Engineer: The binder covers a patch of a bacterial DUF488 domain-containing protein, where helices with charged side chains flank exposed strands.

The target sequence is: MAKAKKTAAKKAKPEAKRKSKKPSTLFTIGYELAKPDAVIAELKRAKVKLLVDTRAVAASRKPGFSKRQLAASLDENGIGYLHLQKLGTPDDGRQAARAGKLESLWKIYARHLTTHDAIEAMDELISIVKSGQTVCLLCFERDQACCHRSRIAEIVNERTGADVVDLVPALL

The starting design, a 69-residue minibinder, is: QLTEEERRRLARLIAILREAGLSPEQIIRRLAENYAADDDEEQPSLYRAFARGFSGLSPEEQAWIRARL

Predicted starting complex, target first:
């Protein structure tokens, strides 16, 4: 089995011989069962410059994680905050998730990502990642595989070649 | 209305979006969406200032933002 696929597997490695160039990294994080300090600690350790909030609803009953509170905490640590609400799971998808209907959730989310607003938000996220900014995607679920952030991260990897790394904050 | 802390927060985000190549129009749209109110009760001055989008800001605040686009 050759390495002849140009290892374009990372897609970003079209030129494996460019030693000093490294693919960018896209981080993701979920705040389930974590305090704000633990989330921020991971962002600082990874040198994240921009947290992209991908929640459709950013009003949170978990202390410190409302849109307003989170943005303020990030700013105290020199980290930008951008809410790309249109990348969030629409209401019927969130209802499916609460009902444990994961197959329905993923069908709904896939359809949502084909809408003009979601495409536009995705294109802007791609531009930000391509500019070399260190970005982290935020959603609720601790397990990335259970969160729409995994679908976003796959698209970013495919379109930019950025490696995806899920940050796991310390538990409560 | 906007505090110095709120202006620094805005300036940081504007700079990031400019470096990413977003147009002034795209940046204005993202700022308005970014500071759209939560469903929660009291709004800090930054979120209240953006309650009617960019055009709802005071002329001084609009000029301050435009100078950084």
């Amino acid at each position: 089995m050759a390495k002849a696929k140009k290892t374009a597997a990372k897609k970003a490695k079209p030129e494996a011989k460019r030693k000093s160039k490294k693919p960018s990294t896209l981080f993701t994080i979920g705040y389930e069962l974590a305090k704000p300090d633990a989330v921020i600690a991971e962002l600082k350790r990874a040198k994240v410059k921009l947290l992209v909030d991908t929640r459709a609803v950013a009003a949170s009953r978990k202390p410190g994680f409302s849109k307003r509170q989170l943005a303020a905490s990030l700013d105290e640590n020199g980290i930008g905050y951008l809410h790309l609400q249109k990348l969030g799971t629409p209401d019927d998808g969130r209802q499916a998730a609460r009902a444990g209907k994961l197959e329905s959730l993923w069908k709904i989310y896939a359809r949502h990502l084909t809408t003009h607003d979601a495409i536009e938000a995705m294109d802007e996220l791609i531009s930000i990642v391509k500019s070399g900014q260190t970005v982290c995607l935020l959603c609720f679920e601790r397990d990335q595989a259970c969160c729409h952030r995994s679908r976003i991260a796959e698209i970013v990897n495919e379109r930019t070649g950025a490696d995806v790394v899920d940050l796991v904050p310390a538990l409560l | 209305q906007l505090t110095e802390e709120e202006r620094r927060r805005l300036a940081r985000l504007i700079a990031i979006l400019r470096e990413a190549g977003l147009s002034p129009e795209q940046i204005i749209r993202r700022l308005a969406e970014n500071y759209a109110a939560d469903d929660d009760e009291e709004q800090p001055s930054l979120y209240r200032a953006f309650a009617r989008g960019f055009s709802g800001l005071s002329p001084e605040e609009q000029a301050w933002i435009r100078a950084r686009l």

Analyst: Every structure and effect here is computed, judged at the predicted interface rather than measured. Each candidate carries swaps in the binder and is compared with the working design, the best so far.

Engineer: Take Leu22→Phe with Gln43→Pro, both in loops. Leu22 rests on target Glu124, and Gln43 grazes target Arg68. What do they do to binding?

Analyst: Nothing notable; predicted binding holds steady, so neither is kept. Phe22 also reaches target Ile128, but binder Leu17 loses it, perhaps an even trade. In the other loop, Pro43 gives up the light touch on target Arg68.

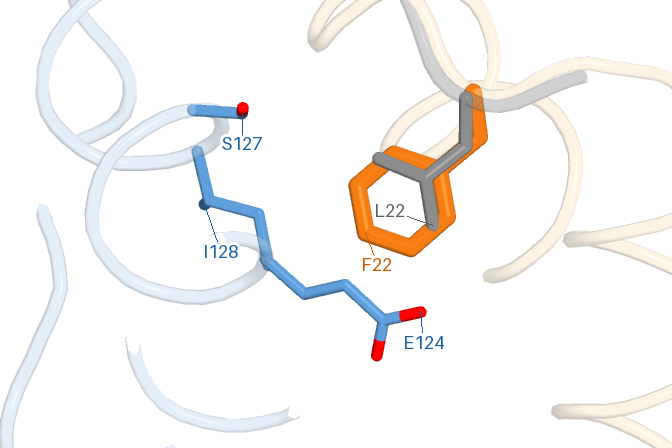
Leu22→Phe near target Glu124, Ser127 and Ile128, with the old side chain gray, the new one orange and target residues blue. These views use one predicted model apiece and draw its polar contacts as dashes; the text goes by what most predictions agree on, which may be fewer bonds.

Engineer: In helix 1, Arg12 forms a salt bridge with target Asp75, and Leu17 leans on target Ile128. Sort Arg12→His with Leu17→Phe into one of three bins: stronger binder, weaker binder, or no change.

Analyst: Weaker binder, as modelled. Phe17 adds target Leu82, but binder Leu13 loses it, and binder Glu33 loses its backbone hydrogen bond to target Lys67. Shorter, mostly neutral His12 gives up the salt bridge, a plausible cost.

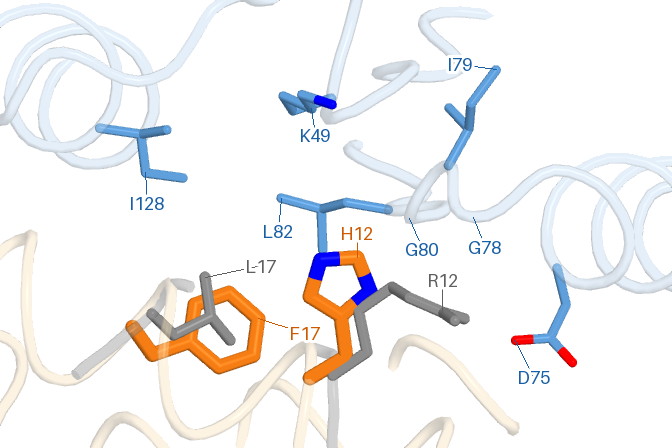
Arg12→His and Leu17→Phe with target Asp75, Leu82 and Ile128.

Engineer: Glu19 in helix 1 hydrogen-bonds to target Gln133, and Arg29 in helix 2 pairs with target Glu120 and Glu124. I'm tempted to drop Glu19→His with Arg29→Glu from the panel. Would I miss a better binder?

Analyst: No, drop it; predicted binding declines. His19 finds a hydrogen bond to the backbone of target Ser131, but Glu29 puts negative charge beside target Glu120. Trading attraction for repulsion probably hurts.

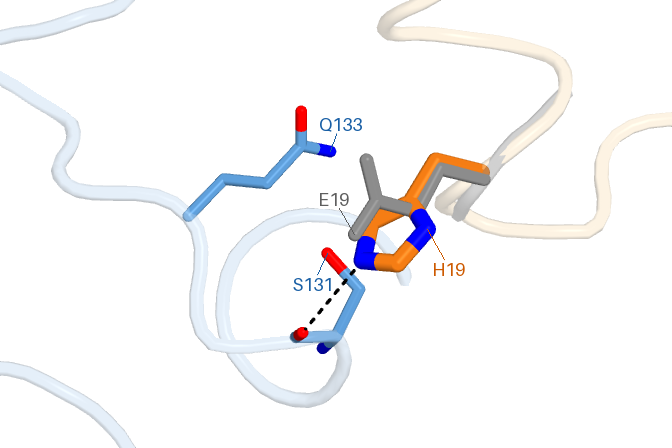
Glu19→His beside target Ser131 and Gln133.

Engineer: Leu17 touches target Ile128, while Arg30 in helix 2 lies against target Leu84 and bridges to target Glu124. True or false: Leu17→Trp with Arg30→Asn binds less tightly than the working design.

Analyst: True, it is predicted to bind far less tightly, and its placement is too uncertain to read contacts. Tryptophan may be too bulky, and asparagine lacks arginine's reach and charge.

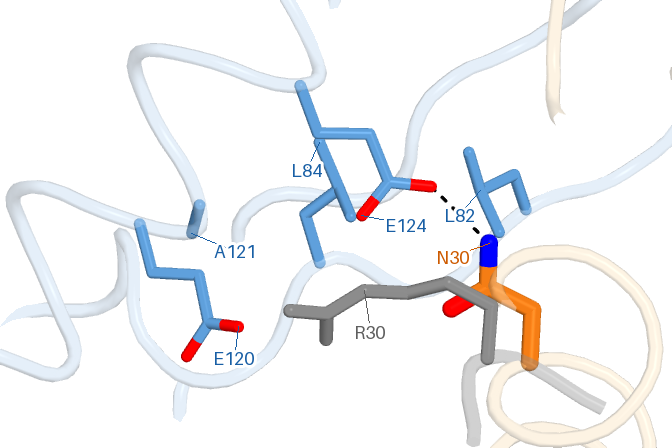
Arg30→Asn among target Leu82, Leu84, Glu120 and Glu124.

Engineer: Ile16 in helix 1 sits against target Leu50 and Gln133, and Arg30 pairs with target Glu124. What does Ile16→Val with Arg30→Glu do?

Analyst: It sharply weakens predicted binding, leaving no reliable docking. Glutamate would face an acidic patch, and valine offers less nonpolar surface, so both could contribute.

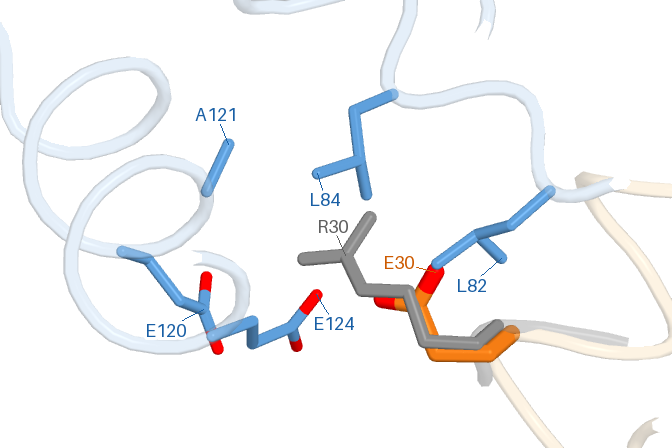
Arg30→Glu near target Leu84, Glu120 and Glu124.

Engineer: Ala20 in helix 1 meets target Ile128, and loop residue Asp39 just brushes target Ala59. Which bin for Ala20→Ser with Asp39→Leu: stronger, weaker or unchanged?

Analyst: Much weaker, by prediction. Ser20 still meets target Ile128, though binder Leu17 no longer does, and Leu39 finds no lasting partner. A hydroxyl may suit that greasy spot poorly, but the contacts hardly explain so large a drop.

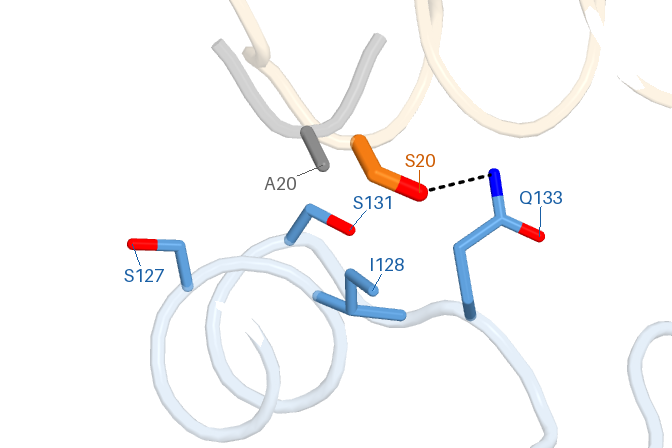
Ala20→Ser beside target Ser127, Ile128 and Ser131.

Engineer: Glu19 hydrogen-bonds to target Gln133, and Tyr35 in helix 2 skims target Lys67. Would skipping Glu19→Leu with Tyr35→Val mean missing a better binder?

Analyst: Yes, keep it; it is predicted to bind better and becomes the working design. Leu19 rests against target Gln133, while Val35 still only skims target Lys67. Binder Arg12 and Ile16 gain hydrogen bonds involving backbone, with target Gly78 and Gln133 respectively, though binder Tyr47 leaves target Arg68. Helix 1 may settle better, but neither swap can claim the credit alone.

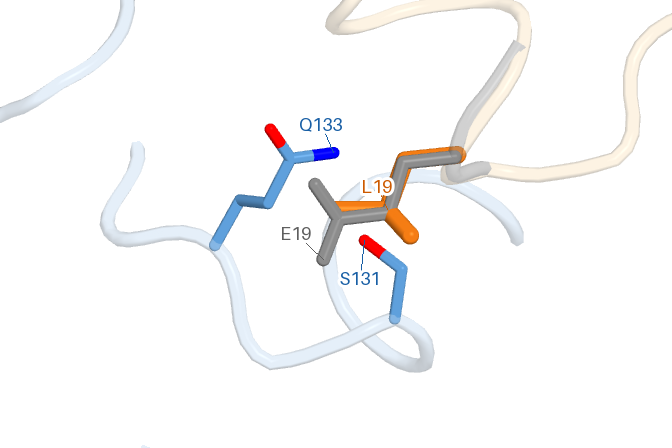
Glu19→Leu beside target Ser131 and Gln133.

Engineer: Glu5 in helix 1 sits near like-charged target Asp75, and Gln26 in helix 2 grazes target Glu124. True or false: Glu5→Arg with Gln26→Lys binds less tightly.

Analyst: False; predicted binding is roughly equal, so the working design stands. Arg5 bridges to target Glu76, and Lys26 to target Glu120 and Glu124. Exposed ion pairs often earn little because water already satisfies the charges, which may apply here.

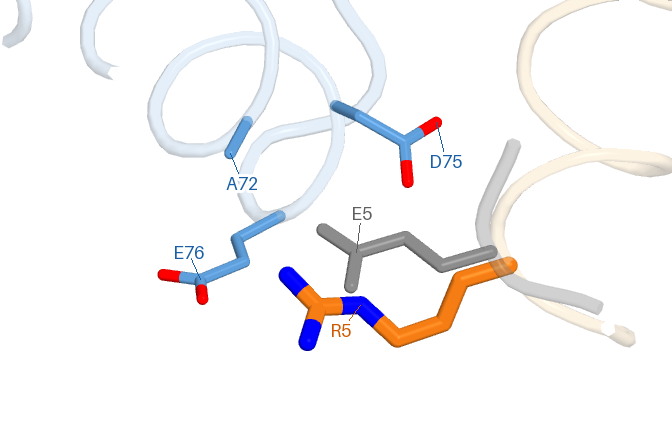
Glu5→Arg near target Ala72, Asp75 and Glu76.

Engineer: Glu5 is still near target Asp75, and Leu13 in helix 1 presses on target Leu82. How does Glu5→Gly with Leu13→Met affect binding?

Analyst: It greatly weakens predicted binding. Met13 keeps that contact, but binder Asn34 loses its hydrogen bond to the backbone of target Tyr81 while gaining contact with target His83. Glycine may loosen the helix, or flexible methionine may fit less snugly.

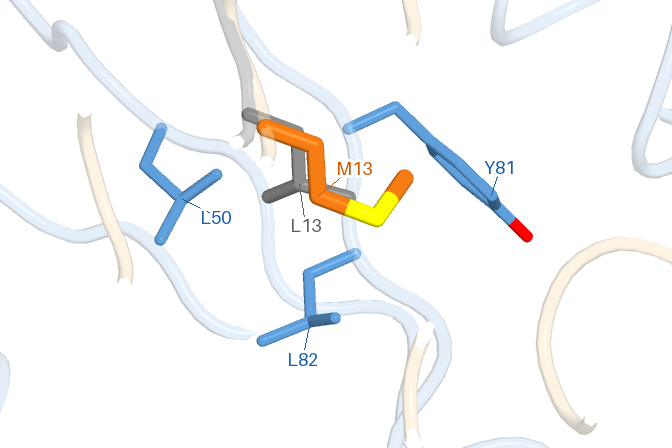
Leu13→Met against target Leu50, Tyr81 and Leu82.

Engineer: Arg30 now touches target Leu82, Leu84 and Glu124. Asn34, also in helix 2, hydrogen-bonds to the backbone of target Tyr81 and His83. Sort Arg30→Leu with Asn34→Ser: stronger, weaker or no change?

Analyst: Far weaker in the prediction, without a trustworthy binding position. Leucine cannot form a salt bridge, and serine is probably too short to reproduce both hydrogen bonds.

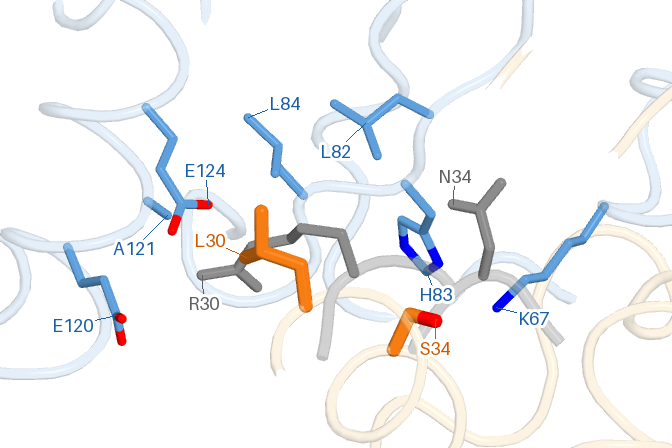
Arg30→Leu and Asn34→Ser laid onto the earlier design's pose, near target Leu82, His83 and Glu124.

Engineer: Ile16 contacts target Leu50 and Gln133, and Arg30 holds its salt bridge to target Glu124. If I drop Ile16→Leu with Arg30→Glu, do I lose a better binder?

Analyst: No; predicted binding falls steeply, and the docking is again uncertain. Asparagine, leucine and glutamate at position 30 all accompany large losses. That suggests arginine matters, although each comes with a second swap.

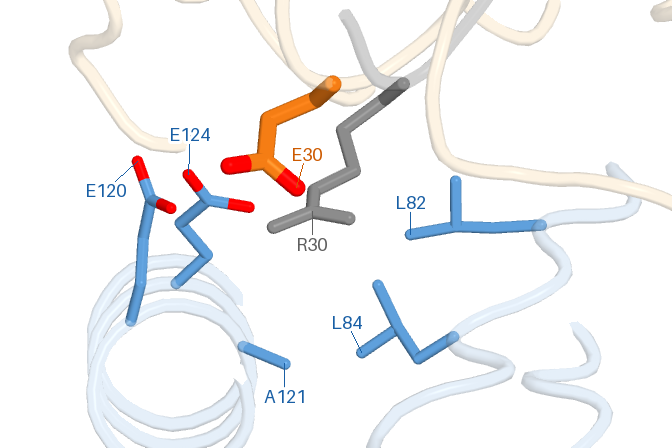
Arg30→Glu laid onto the earlier design's pose, near target Leu84, Glu120 and Glu124.

Engineer: Arg9 in helix 1 lies against target Asp75, and Asn34 bonds to the backbone of target Tyr81 and His83. True or false: Arg9→Ala with Asn34→Gln binds less tightly.

Analyst: True, according to the prediction. Ala9 still touches target Asp75, without the complementary charge. Gln34 stays against target Leu82 and His83 but loses both of those hydrogen bonds, so one extra carbon seems to misplace the amide.

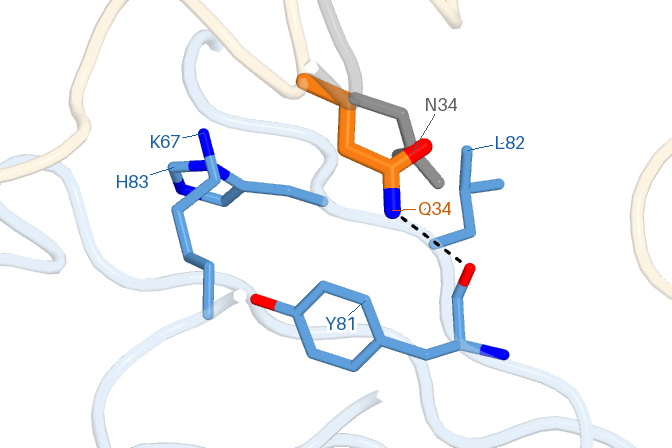
Asn34→Gln near target Lys67, Tyr81, Leu82 and His83.

Engineer: Arg9 touches target Asp75, while Tyr47 in helix 3 currently has no consistent partner. What does Arg9→Leu with Tyr47→Phe do?

Analyst: It weakens predicted binding. Leu9 keeps the contact, and Phe47 only grazes target Arg68. As with alanine, losing positive charge beside an aspartate could be responsible, though the contacts change little.

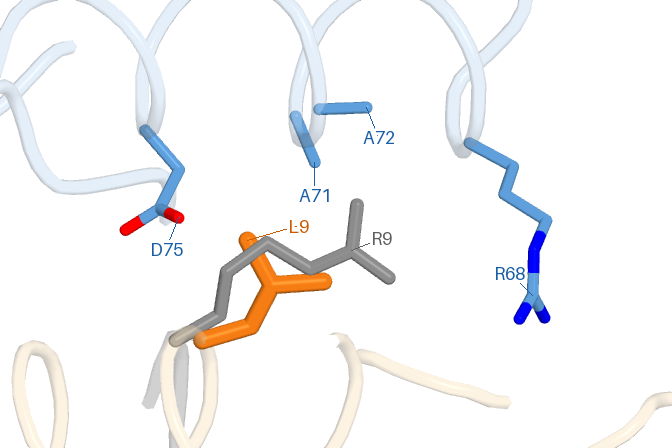
Arg9→Leu near target Ala71, Ala72 and Asp75.

Engineer: Leu2, in the opening loop, makes no regular target contact, and Leu19 rests on target Gln133. Where does Leu2→Phe with Leu19→Glu go: stronger, weaker or unchanged?

Analyst: No predicted change, so neither is adopted. Phe2 stays unengaged, Glu19 restores its hydrogen bond to target Gln133, and binder Arg29 gains a salt bridge to target Glu124. This casts doubt on Leu19 alone explaining the earlier gain.

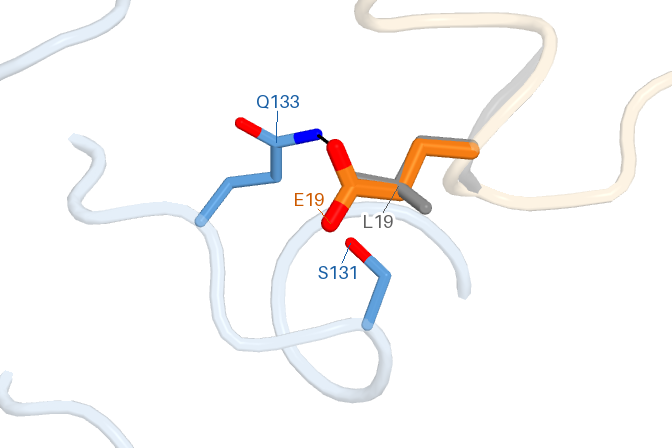
Leu19→Glu beside target Ser131 and Gln133.

Engineer: Leu19 meets target Gln133, and Ala20 meets target Ile128. Would leaving out Leu19→Gln with Ala20→Gln cost me a better binder?

Analyst: No, leave it out; predicted binding drops sharply, with no dependable placement. Position 19 accommodates similarly sized glutamate, so I suspect position 20. Both serine and glutamine there put a polar group by a nonpolar surface.

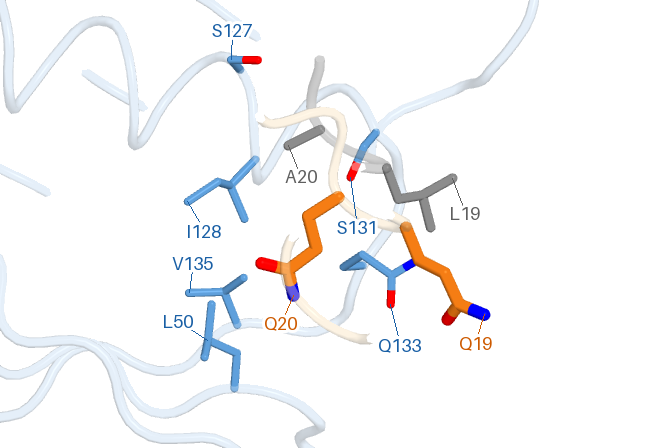
Leu19→Gln and Ala20→Gln near target Ile128, Ser131 and Gln133.

Engineer: Val35 skims target Lys67, and loop residue Glu42 now has no stable target contact. True or false: Val35→Tyr with Glu42→Pro binds less tightly.

Analyst: False; it is predicted to bind more tightly and becomes the working design. Neither new residue holds the target. Instead, binder Asp39 bridges to target Arg68 and binder Tyr47 returns to it, while binder Arg12 loses its hydrogen bond to target Gly78. Proline may stiffen the loop favorably, though the restored tyrosine could contribute.

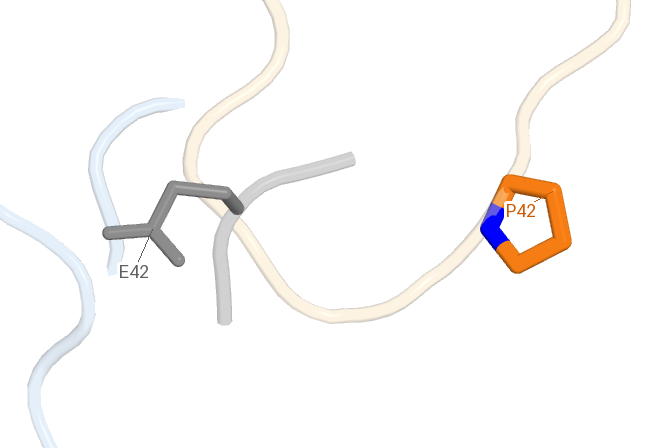
Glu42→Pro, with the old binder laid onto the new pose and no target residue close enough to draw.

Engineer: Glu5 remains near target Asp75, and Leu19 lies on target Gln133. What does Glu5→Lys with Leu19→Ile do?

Analyst: It strengthens predicted binding, and both are kept. Lys5 bridges to target Glu76, Ile19 stays against target Gln133, and binder Arg12 regains its bond to target Gly78. Relieving repulsion may help, but Arg5 makes the same bridge in a candidate with no gain, so the bridge alone is an incomplete explanation.

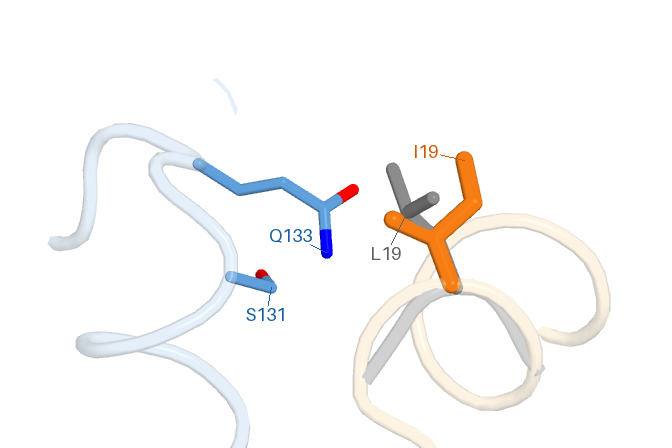
Leu19→Ile beside target Ser131 and Gln133.

Engineer: Which design comes out best overall?

Analyst: That one, with a confidently modelled interface and much stronger predicted binding than the start. Its net swaps are Glu5→Lys, Glu19→Ile and Glu42→Pro.

Its sequence is: QLTEKERRRLARLIAILRIAGLSPEQIIRRLAENYAADDDEPQPSLYRAFARGFSGLSPEEQAWIRARL

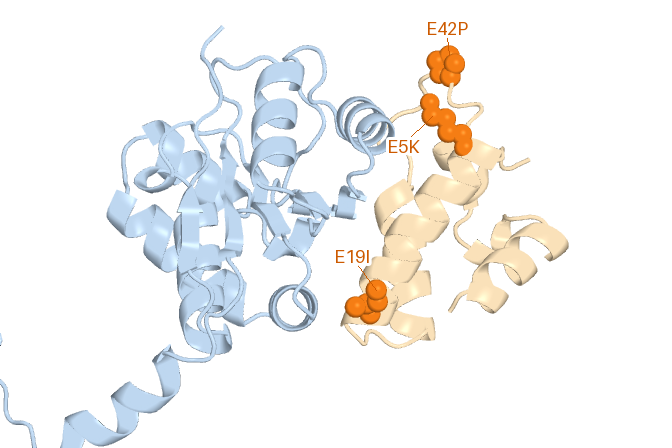
The whole final complex, with the target pale blue, the binder pale orange and side chains that differ from the start as orange spheres.

Engineer: So what does this target want from a binder?

Analyst: With the caution that every swap comes paired, the predictions favor a nonpolar face on helix 1: binder Leu13 on target Leu82, Ile16 on target Leu50, and Leu17 and small Ala20 on target Ile128. In helix 2, they favor Arg30 spanning the target's leucines and Glu124, and Asn34 bonding to the exposed strand backbone.

Around that core, they favor binder Arg9 and Arg12 by target Asp75 and Arg29 by target Glu120, with binder Asp39 and Tyr47 meeting target Arg68. Binder Lys5 and Pro42 are plausible refinements, and position 19 is fairly tolerant. They argue against acids at binder positions 29 and 30, polar groups at 20, large aromatics at 17, and changing the side chain's length at 34.